Scientist: The target is large ribosomal subunit protein bL28 from Rhodopseudomonas palustris: MSRRCELTAKGAQVGHKVSHSNIKTKRRFLPNLVNVTFLSDALGRPVRLRVSTNALKSVDHRGGLDGFLLKAKDAELSPKAVDIKRQIQKKKLTAELAALA

The starting nanobody is: QVQLQESGGGLVQAGGSLRLSCAVSGSISYIYKLGWYRQAPGKQREFVASILSGGSTDYRDSVKGRFTISRDNAKNTVYLQMNSLKPEDTAVYYCNALVEAYSDPGHLTYYWGQGTQVTVSS

Predicted starting complex, target first:
Amino acid sequence: MSRRCELTAKGAQVGHKVSHSNIKTKRRFLPNLVNVTFLSDALGRPVRLRVSTNALKSVDHRGGLDGFLLKAKDAELSPKAVDIKRQIQKKKLTAELAALA
Amino acid sequence: QVQLQESGGGLVQAGGSLRLSCAVSGSISYIYKLGWYRQAPGKQREFVASILSGGSTDYRDSVKGRFTISRDNAKNTVYLQMNSLKPEDTAVYYCNALVEAYSDPGHLTYYWGQGTQVTVSS
Repeated sequence: MSRRCELTAKGAQVGHKVSHSNIKTKRRFLPNLVNVTFLSDALGRPVRLRVSTNALKSVDHRGGLDGFLLKAKDAELSPKAVDIKRQIQKKKLTAELAALA
Repeated sequence: QVQLQESGGGLVQAGGSLRLSCAVSGSISYIYKLGWYRQAPGKQREFVASILSGGSTDYRDSVKGRFTISRDNAKNTVYLQMNSLKPEDTAVYYCNALVEAYSDPGHLTYYWGQGTQVTVSS
């Protein structure tokens, strides 16, 4: 879905259970989304993701894409971001094994 | 195509001040965010400060009140005023920009500078 953050598990925000028995319907909140190209040090290539502005702030605070993904819990990440995290982990493990050989 | 050049690093005694500059050049349509990161030997690169195109700023907690980020849109330059410097602030400081280049409309790309050394002696 092109209207979802591809990094964090944040999606369209719906009004919570407070809209219970009221006639008032939930408001759909879509995070502000931007297309961003990150440079992944571990993968050695650009990674293009559509991300929320809140996710960008989190990436910044963790020193970039790789640091963000490696420190985040899988439950905090979108399925696409979990896949990228796994690729980074695999690359780092392969490099560590090559250094020990 | 987009280039970042840092300057203003150097050696300073604890309690002193430095001002870092970073000029952004190239085929730029829009600069969304400018920022500063730092990395000491053997440590992970860490966020220092950022400033959005609208002027909103953000800082690492350990530098709040001591460091000030600002930008000059006419010069496409970001500054980091560093006051009350401590030995713990010693690192290579990297400029970072999130930019829409004319060659890739509708997309923002991170660009990084080569870094400038800041050394704070006790």

Numbering each chain sequentially, how does the binder sit?

Colleague: Its CDR3 loop pairs backbone to backbone with a target strand at Asn35 and Thr37, while its framework meets the target around Asp60. These structures and all binding effects are computed estimates that experiments would have to confirm.

Scientist: Binder Ile28, in CDR1, has no steady target contact. For binding, is Ile28Phe an upgrade or a downgrade?

Colleague: A predicted upgrade, and it becomes the running best. Phenylalanine makes no steady contact either, but binder Trp112 gains target Leu39 while binder Leu98 leaves target Leu56, suggesting an indirect effect.

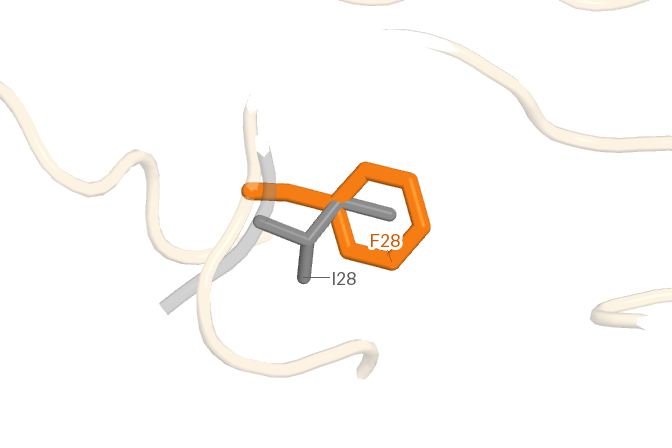
Ile28Phe, old side chain gray and new orange; target residues, blue in close-ups, are too distant to appear. In every panel, a dashed line is a polar contact in that particular model; the text goes by what most predictions agree on, which may be fewer bonds.

Scientist: In CDR3, Leu108 touches target Val34 and shares backbone hydrogen bonds with target Asn35 and Thr37. Would Leu108Tyr be a stronger or a weaker candidate?

Colleague: Neither; it is modelled as equivalent, so leucine stays. Tyrosine loses the Val34 contact but keeps the backbone pairing, which may be enough here.

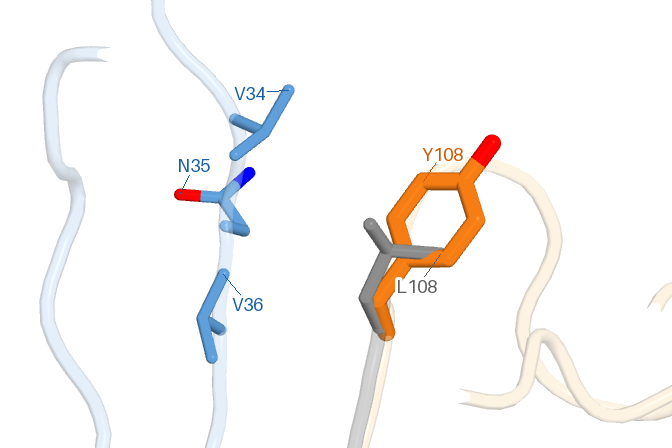
Leu108Tyr with target Val34, Asn35 and Val36.

Scientist: Neighbouring His107 rests against target Asn35 and Arg48, hydrogen-bonding to the arginine. Would ordering His107Ser give me a better binder?

Colleague: Yes, by prediction, and it carries forward. Serine still touches Asn35 and bonds to Arg48, so a small polar group probably does the job with less crowding.

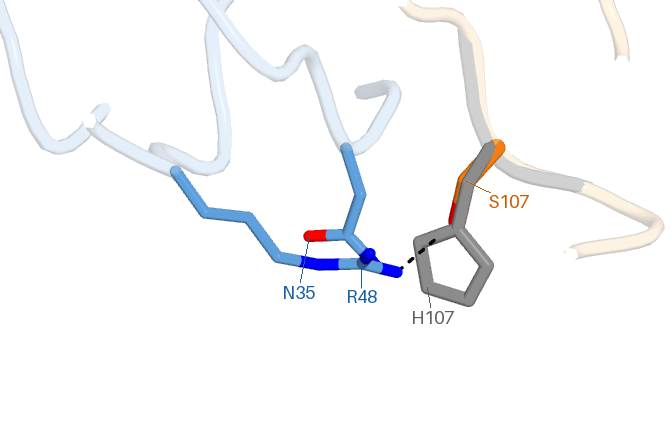
His107Ser with target Asn35 and Arg48.

Scientist: Leu52Thr and Ser56Asp in CDR2, with Ala101Leu in CDR3, replace residues lacking steady target contacts. Upgrade or downgrade?

Colleague: A computed upgrade, and all three are kept. None of the new residues engages the target, and binder Tyr37 stops leaning on target Asp60. The contacts don't explain the gain, and no single edit can take credit.

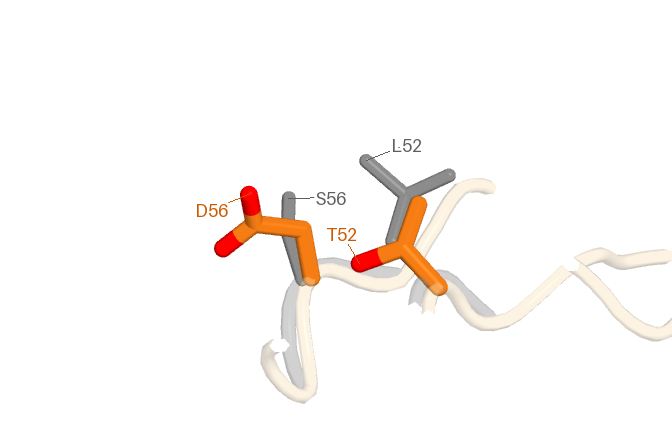
Ser56Asp and Leu52Thr, with no target residue near enough to draw.

Scientist: Binder Ser107 touches target Asn35 and hydrogen-bonds to target Arg48. Would the Ser107Leu mutant be a stronger or a weaker candidate?

Colleague: Weaker, as modelled, so serine stays. Leucine touches target Asn35, Val36 and Arg48, but the hydrogen bond goes, as does binder Asp104's salt bridge to Arg48. That arginine seems to prefer polar company.

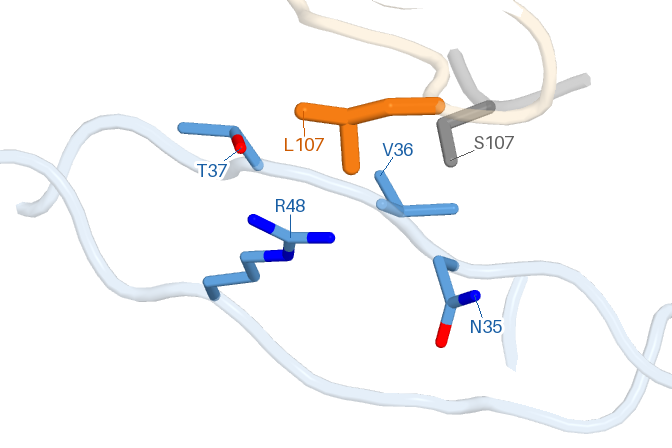
Ser107Leu, old binder laid onto the new pose, with target Asn35, Val36, Thr37 and Arg48.

Scientist: Binder Leu34, in CDR1, lacks a steady target partner. Would ordering Leu34Asn give me a better binder?

Colleague: Yes, the prediction says, making this mutant the running best. Asparagine has no lasting contact with the target either. It might alter how the loops are supported, but the contacts offer no explanation.

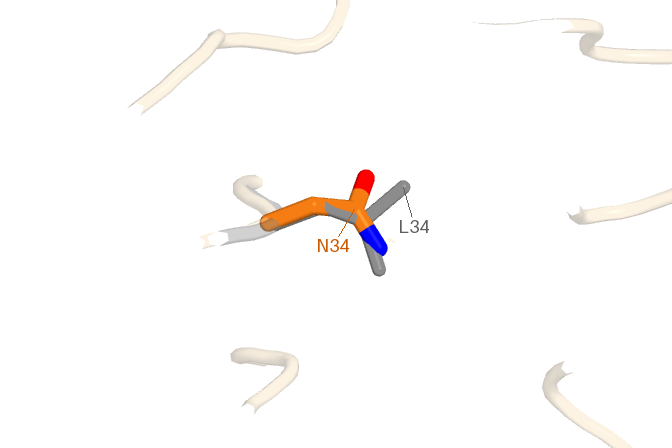
Leu34Asn, old binder laid onto the new pose, with no target residue near enough to draw.

Scientist: In CDR1, Tyr30 lies against target Lys26 and Arg28 and hydrogen-bonds to their backbone. Is Tyr30Phe an upgrade or a downgrade?

Colleague: Neither; a predicted sideways move, and not kept. Phenylalanine retains only the contact with Arg28, so those hydrogen bonds apparently add little.

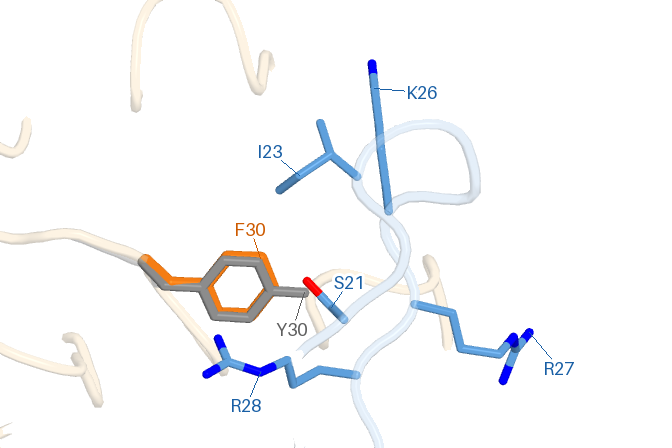
Tyr30Phe with target residues including Lys26, Arg27 and Arg28.

Scientist: Binder Ser29 grazes target Arg28, Tyr30 lies against it, and Glu100 forms a salt bridge with it. Would Ser29Gln, Tyr30Glu and Glu100Asp together be stronger or weaker?

Colleague: Neither; the computed result is equivalent, and the running best stands. None of the new residues makes steady contact. Perhaps water competes well for these polar partners, leaving little net benefit to lose.

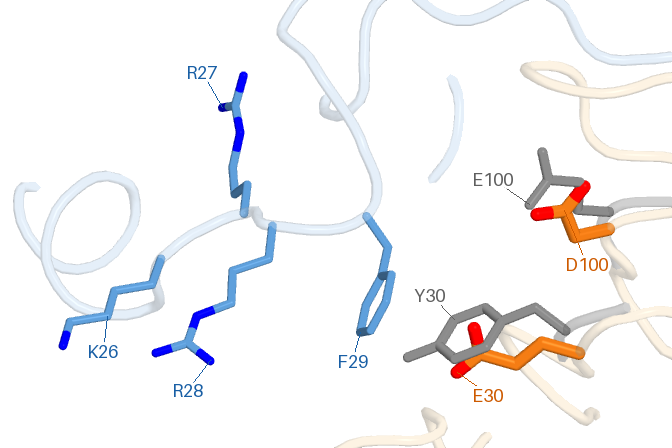
Tyr30Glu and Glu100Asp with target Lys26 through Phe29.

Scientist: Besides Tyr30's contacts, binder Tyr32 touches target Leu30 and binder Thr109 touches target Thr37. Would ordering Tyr30Asp, Tyr32Asn and Thr109Leu together give me a better binder?

Colleague: No, a far worse one is predicted, so they are dropped. Positions 30 and 32 disengage, Leu109 only skims Thr37, and the binder shifts. Its Tyr37, Arg45 and Ser107 lose contacts with target Gly63, Asp41 and Asn35, respectively. Threonine suits strands, so replacing it may disturb the pairing, but that edit isn't isolated.

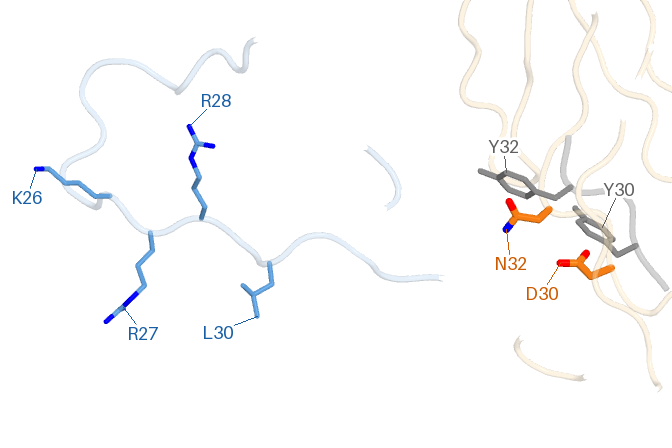
Tyr30Asp and Tyr32Asn with target Lys26, Arg27, Arg28 and Leu30.

Scientist: Binder Leu108 now nestles among target Val18, Leu30 and Val34, its backbone still paired. Is Leu108Asp an upgrade or a downgrade?

Colleague: A large predicted downgrade, so leucine stays. The mutant cannot be placed reliably on the target. Burying a charge among those hydrophobic side chains is probably too costly.

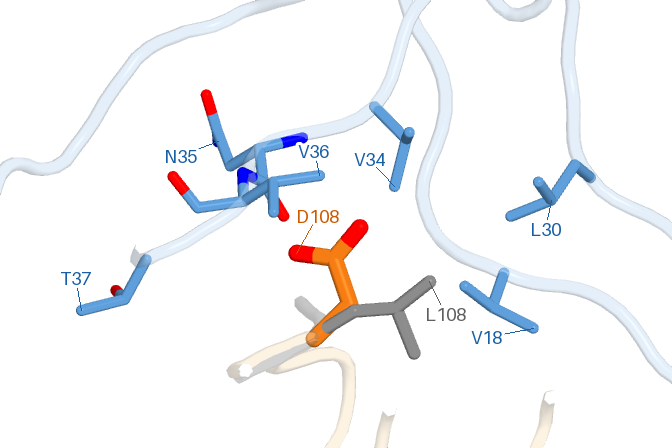
Leu108Asp laid onto the earlier pose, with target residues including Val18, Leu30 and Val34.

Scientist: Back at binder Ser107, beside target Asn35 and Arg48, would Ser107Asp be stronger or weaker?

Colleague: Neither; it is modelled as equivalent, and serine remains. Aspartate touches and hydrogen-bonds to Asn35 and forms a salt bridge with Arg48. The cost of stripping water from its charge may cancel the benefit.

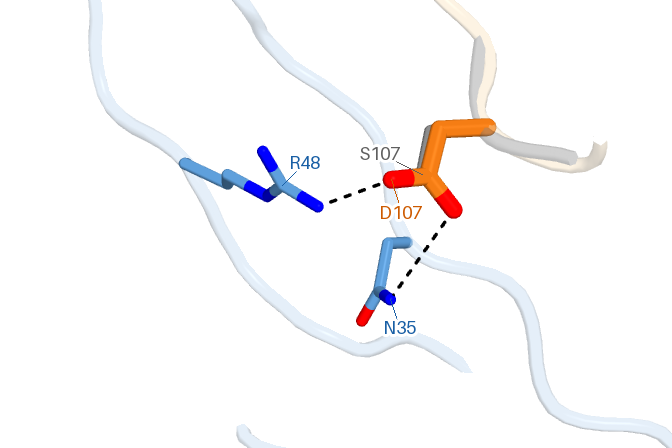
Ser107Asp with target Asn35 and Arg48.

Scientist: Binder Ser29 and Gly54 brush target Arg28 and Arg27, respectively, and Tyr30 holds the same loop. Would ordering Ser29Asn, Tyr30Gly and Gly54His together give me a better binder?

Colleague: No, an equivalent one is expected, so none is kept. None makes steady contact, again suggesting that this stretch of target loop contributes little.

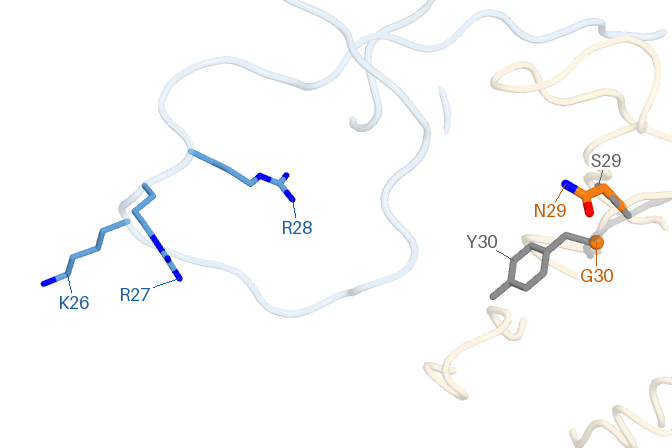
Tyr30Gly and Ser29Asn with target Lys26, Arg27 and Arg28.

Scientist: Binder Tyr32 leans on target Leu30. Is Tyr32Thr an upgrade or a downgrade?

Colleague: Neither; a computed sideways move, so tyrosine stays. That contact disappears, as does binder Phe47's with target Asp60. Both look dispensable.

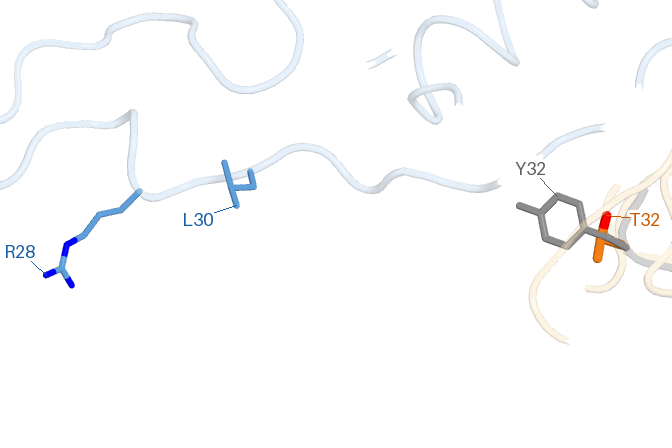
Tyr32Thr with target Arg28 and Leu30.

Scientist: Would Leu108Ser, replacing the leucine among target Val18, Leu30 and Val34, be stronger or weaker?

Colleague: Weaker, by prediction, and it is dropped. Serine keeps the backbone bonds but loses those hydrophobic contacts. Binder Ser29 gains a hydrogen bond to target Arg28, and binder Tyr32 reaches target Arg28 and Phe29, apparently too little to repay uncovering the patch.

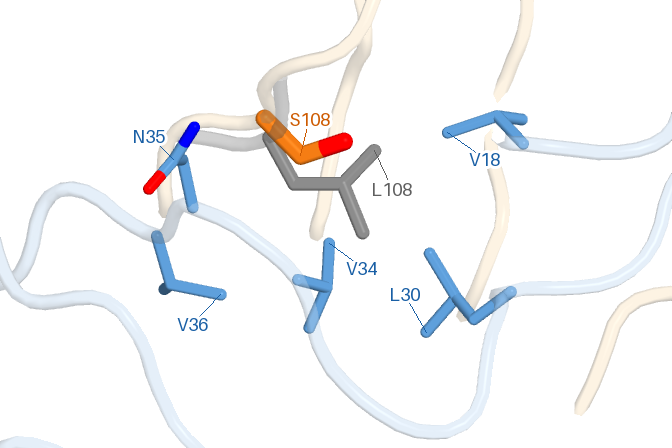
Leu108Ser with target residues including Val18, Leu30 and Val34.

Scientist: Tyr30Ile swaps the ring against target Lys26 and Arg28 for a branched hydrocarbon. Would ordering it give me a better binder?

Colleague: No, an equivalent one as modelled, leaving the running best unchanged. Isoleucine finds no steady partner, so the ring itself seems optional.

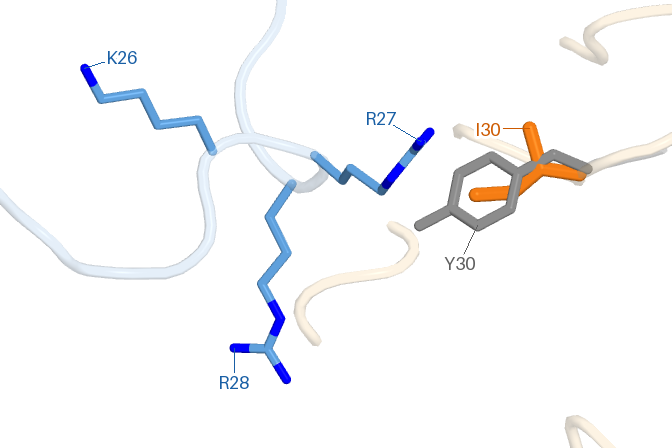
Tyr30Ile with target Lys26, Arg27 and Arg28.

Scientist: Binder Tyr110 sits against target Val36, Phe38 and Leu56, hydrogen-bonding to target Asp60 and Thr37's backbone. Binder Leu108 covers its hydrophobic patch, and Ser29 grazes target Arg28. Are Ser29Ala, Leu108Phe and Tyr110Ser together an upgrade or a downgrade?

Colleague: A large predicted downgrade, and all are discarded. The backbone pairing survives, but Ser110 loses tyrosine's other contacts, Phe108 reaches only Val34 within its patch, and Ala29 has no steady partner. Binder Trp112 leaves target Leu39, though binder Tyr37 regains target Asp60. Losing the tyrosine ring is a plausible cause, but the edits can't be separated.

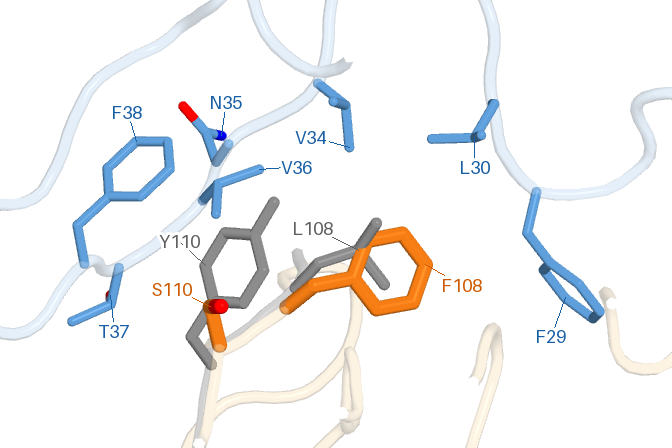
Leu108Phe and Tyr110Ser with target residues including Val34, Val36, Thr37 and Phe38.

Scientist: Tyr30Lys puts a positive charge where tyrosine meets target Lys26 and Arg28. Stronger or weaker?

Colleague: Neither; it is computed as equivalent and isn't kept. Lysine makes no lasting contact, and binder Phe47 loses target Asp60. The flexible side chain may avoid repulsion by turning toward water.

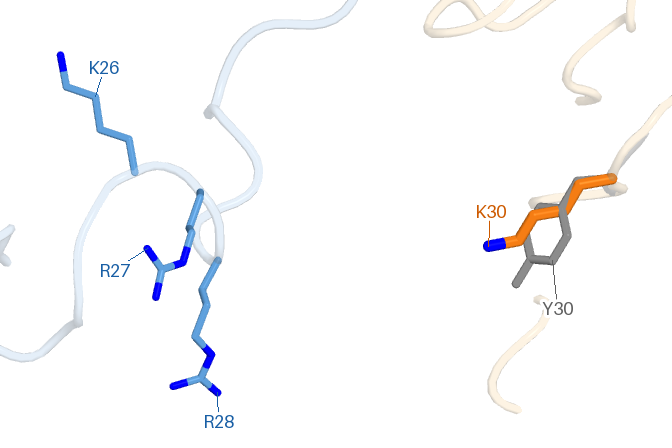
Tyr30Lys with target Lys26, Arg27 and Arg28.

Scientist: Would ordering Tyr30Glu alone, with a negative charge beside those same target residues, give me a better binder?

Colleague: No, an equivalent one is predicted, so tyrosine remains. Glutamate forms no steady contact, suggesting that nearby opposite charges don't guarantee a salt bridge.

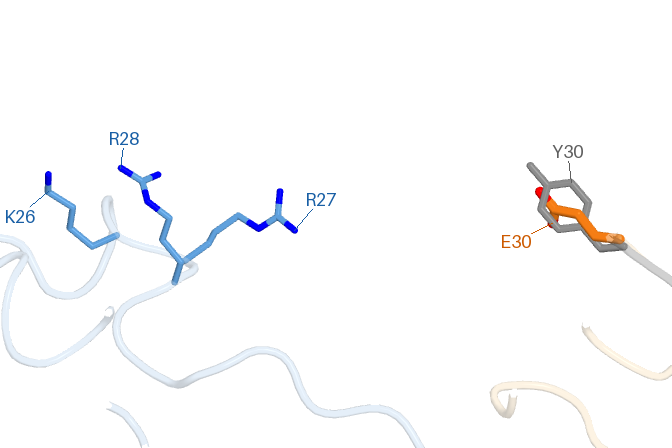
Tyr30Glu with target Lys26, Arg27 and Arg28.

Scientist: Which design is best overall?

Colleague: The one carrying Ile28Phe, Leu34Asn, Leu52Thr, Ser56Asp, Ala101Leu and His107Ser, predicted to be far better than the start: QVQLQESGGGLVQAGGSLRLSCAVSGSFSYIYKNGWYRQAPGKQREFVASITSGGDTDYRDSVKGRFTISRDNAKNTVYLQMNSLKPEDTAVYYCNALVELYSDPGSLTYYWGQGTQVTVSS

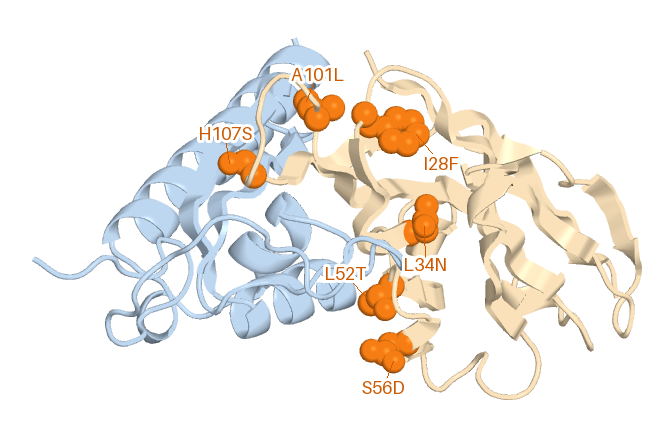
The final complex, target pale blue and binder pale orange, with side chains changed from the start as orange spheres.

Scientist: So what does this target want from a binder?

Colleague: The predictions favor CDR3 paired with the target strand at Asn35 and Thr37. Binder position 107 suits a small polar residue facing target Arg48, and 108 a sizeable hydrophobic one, with leucine covering target Val18, Leu30 and Val34. Binder Thr109 and Tyr110 look worth keeping, though that evidence comes from combined edits. Salt bridges from binder Lys33, Arg45 and Asp104 to target Asp60, Asp41 and Arg48 surround this core, their individual worth untested.

Binder position 30 tolerates very different side chains, while edits away from the interface can help. The predictions argue against leucine at 107, and against serine or especially aspartate at 108.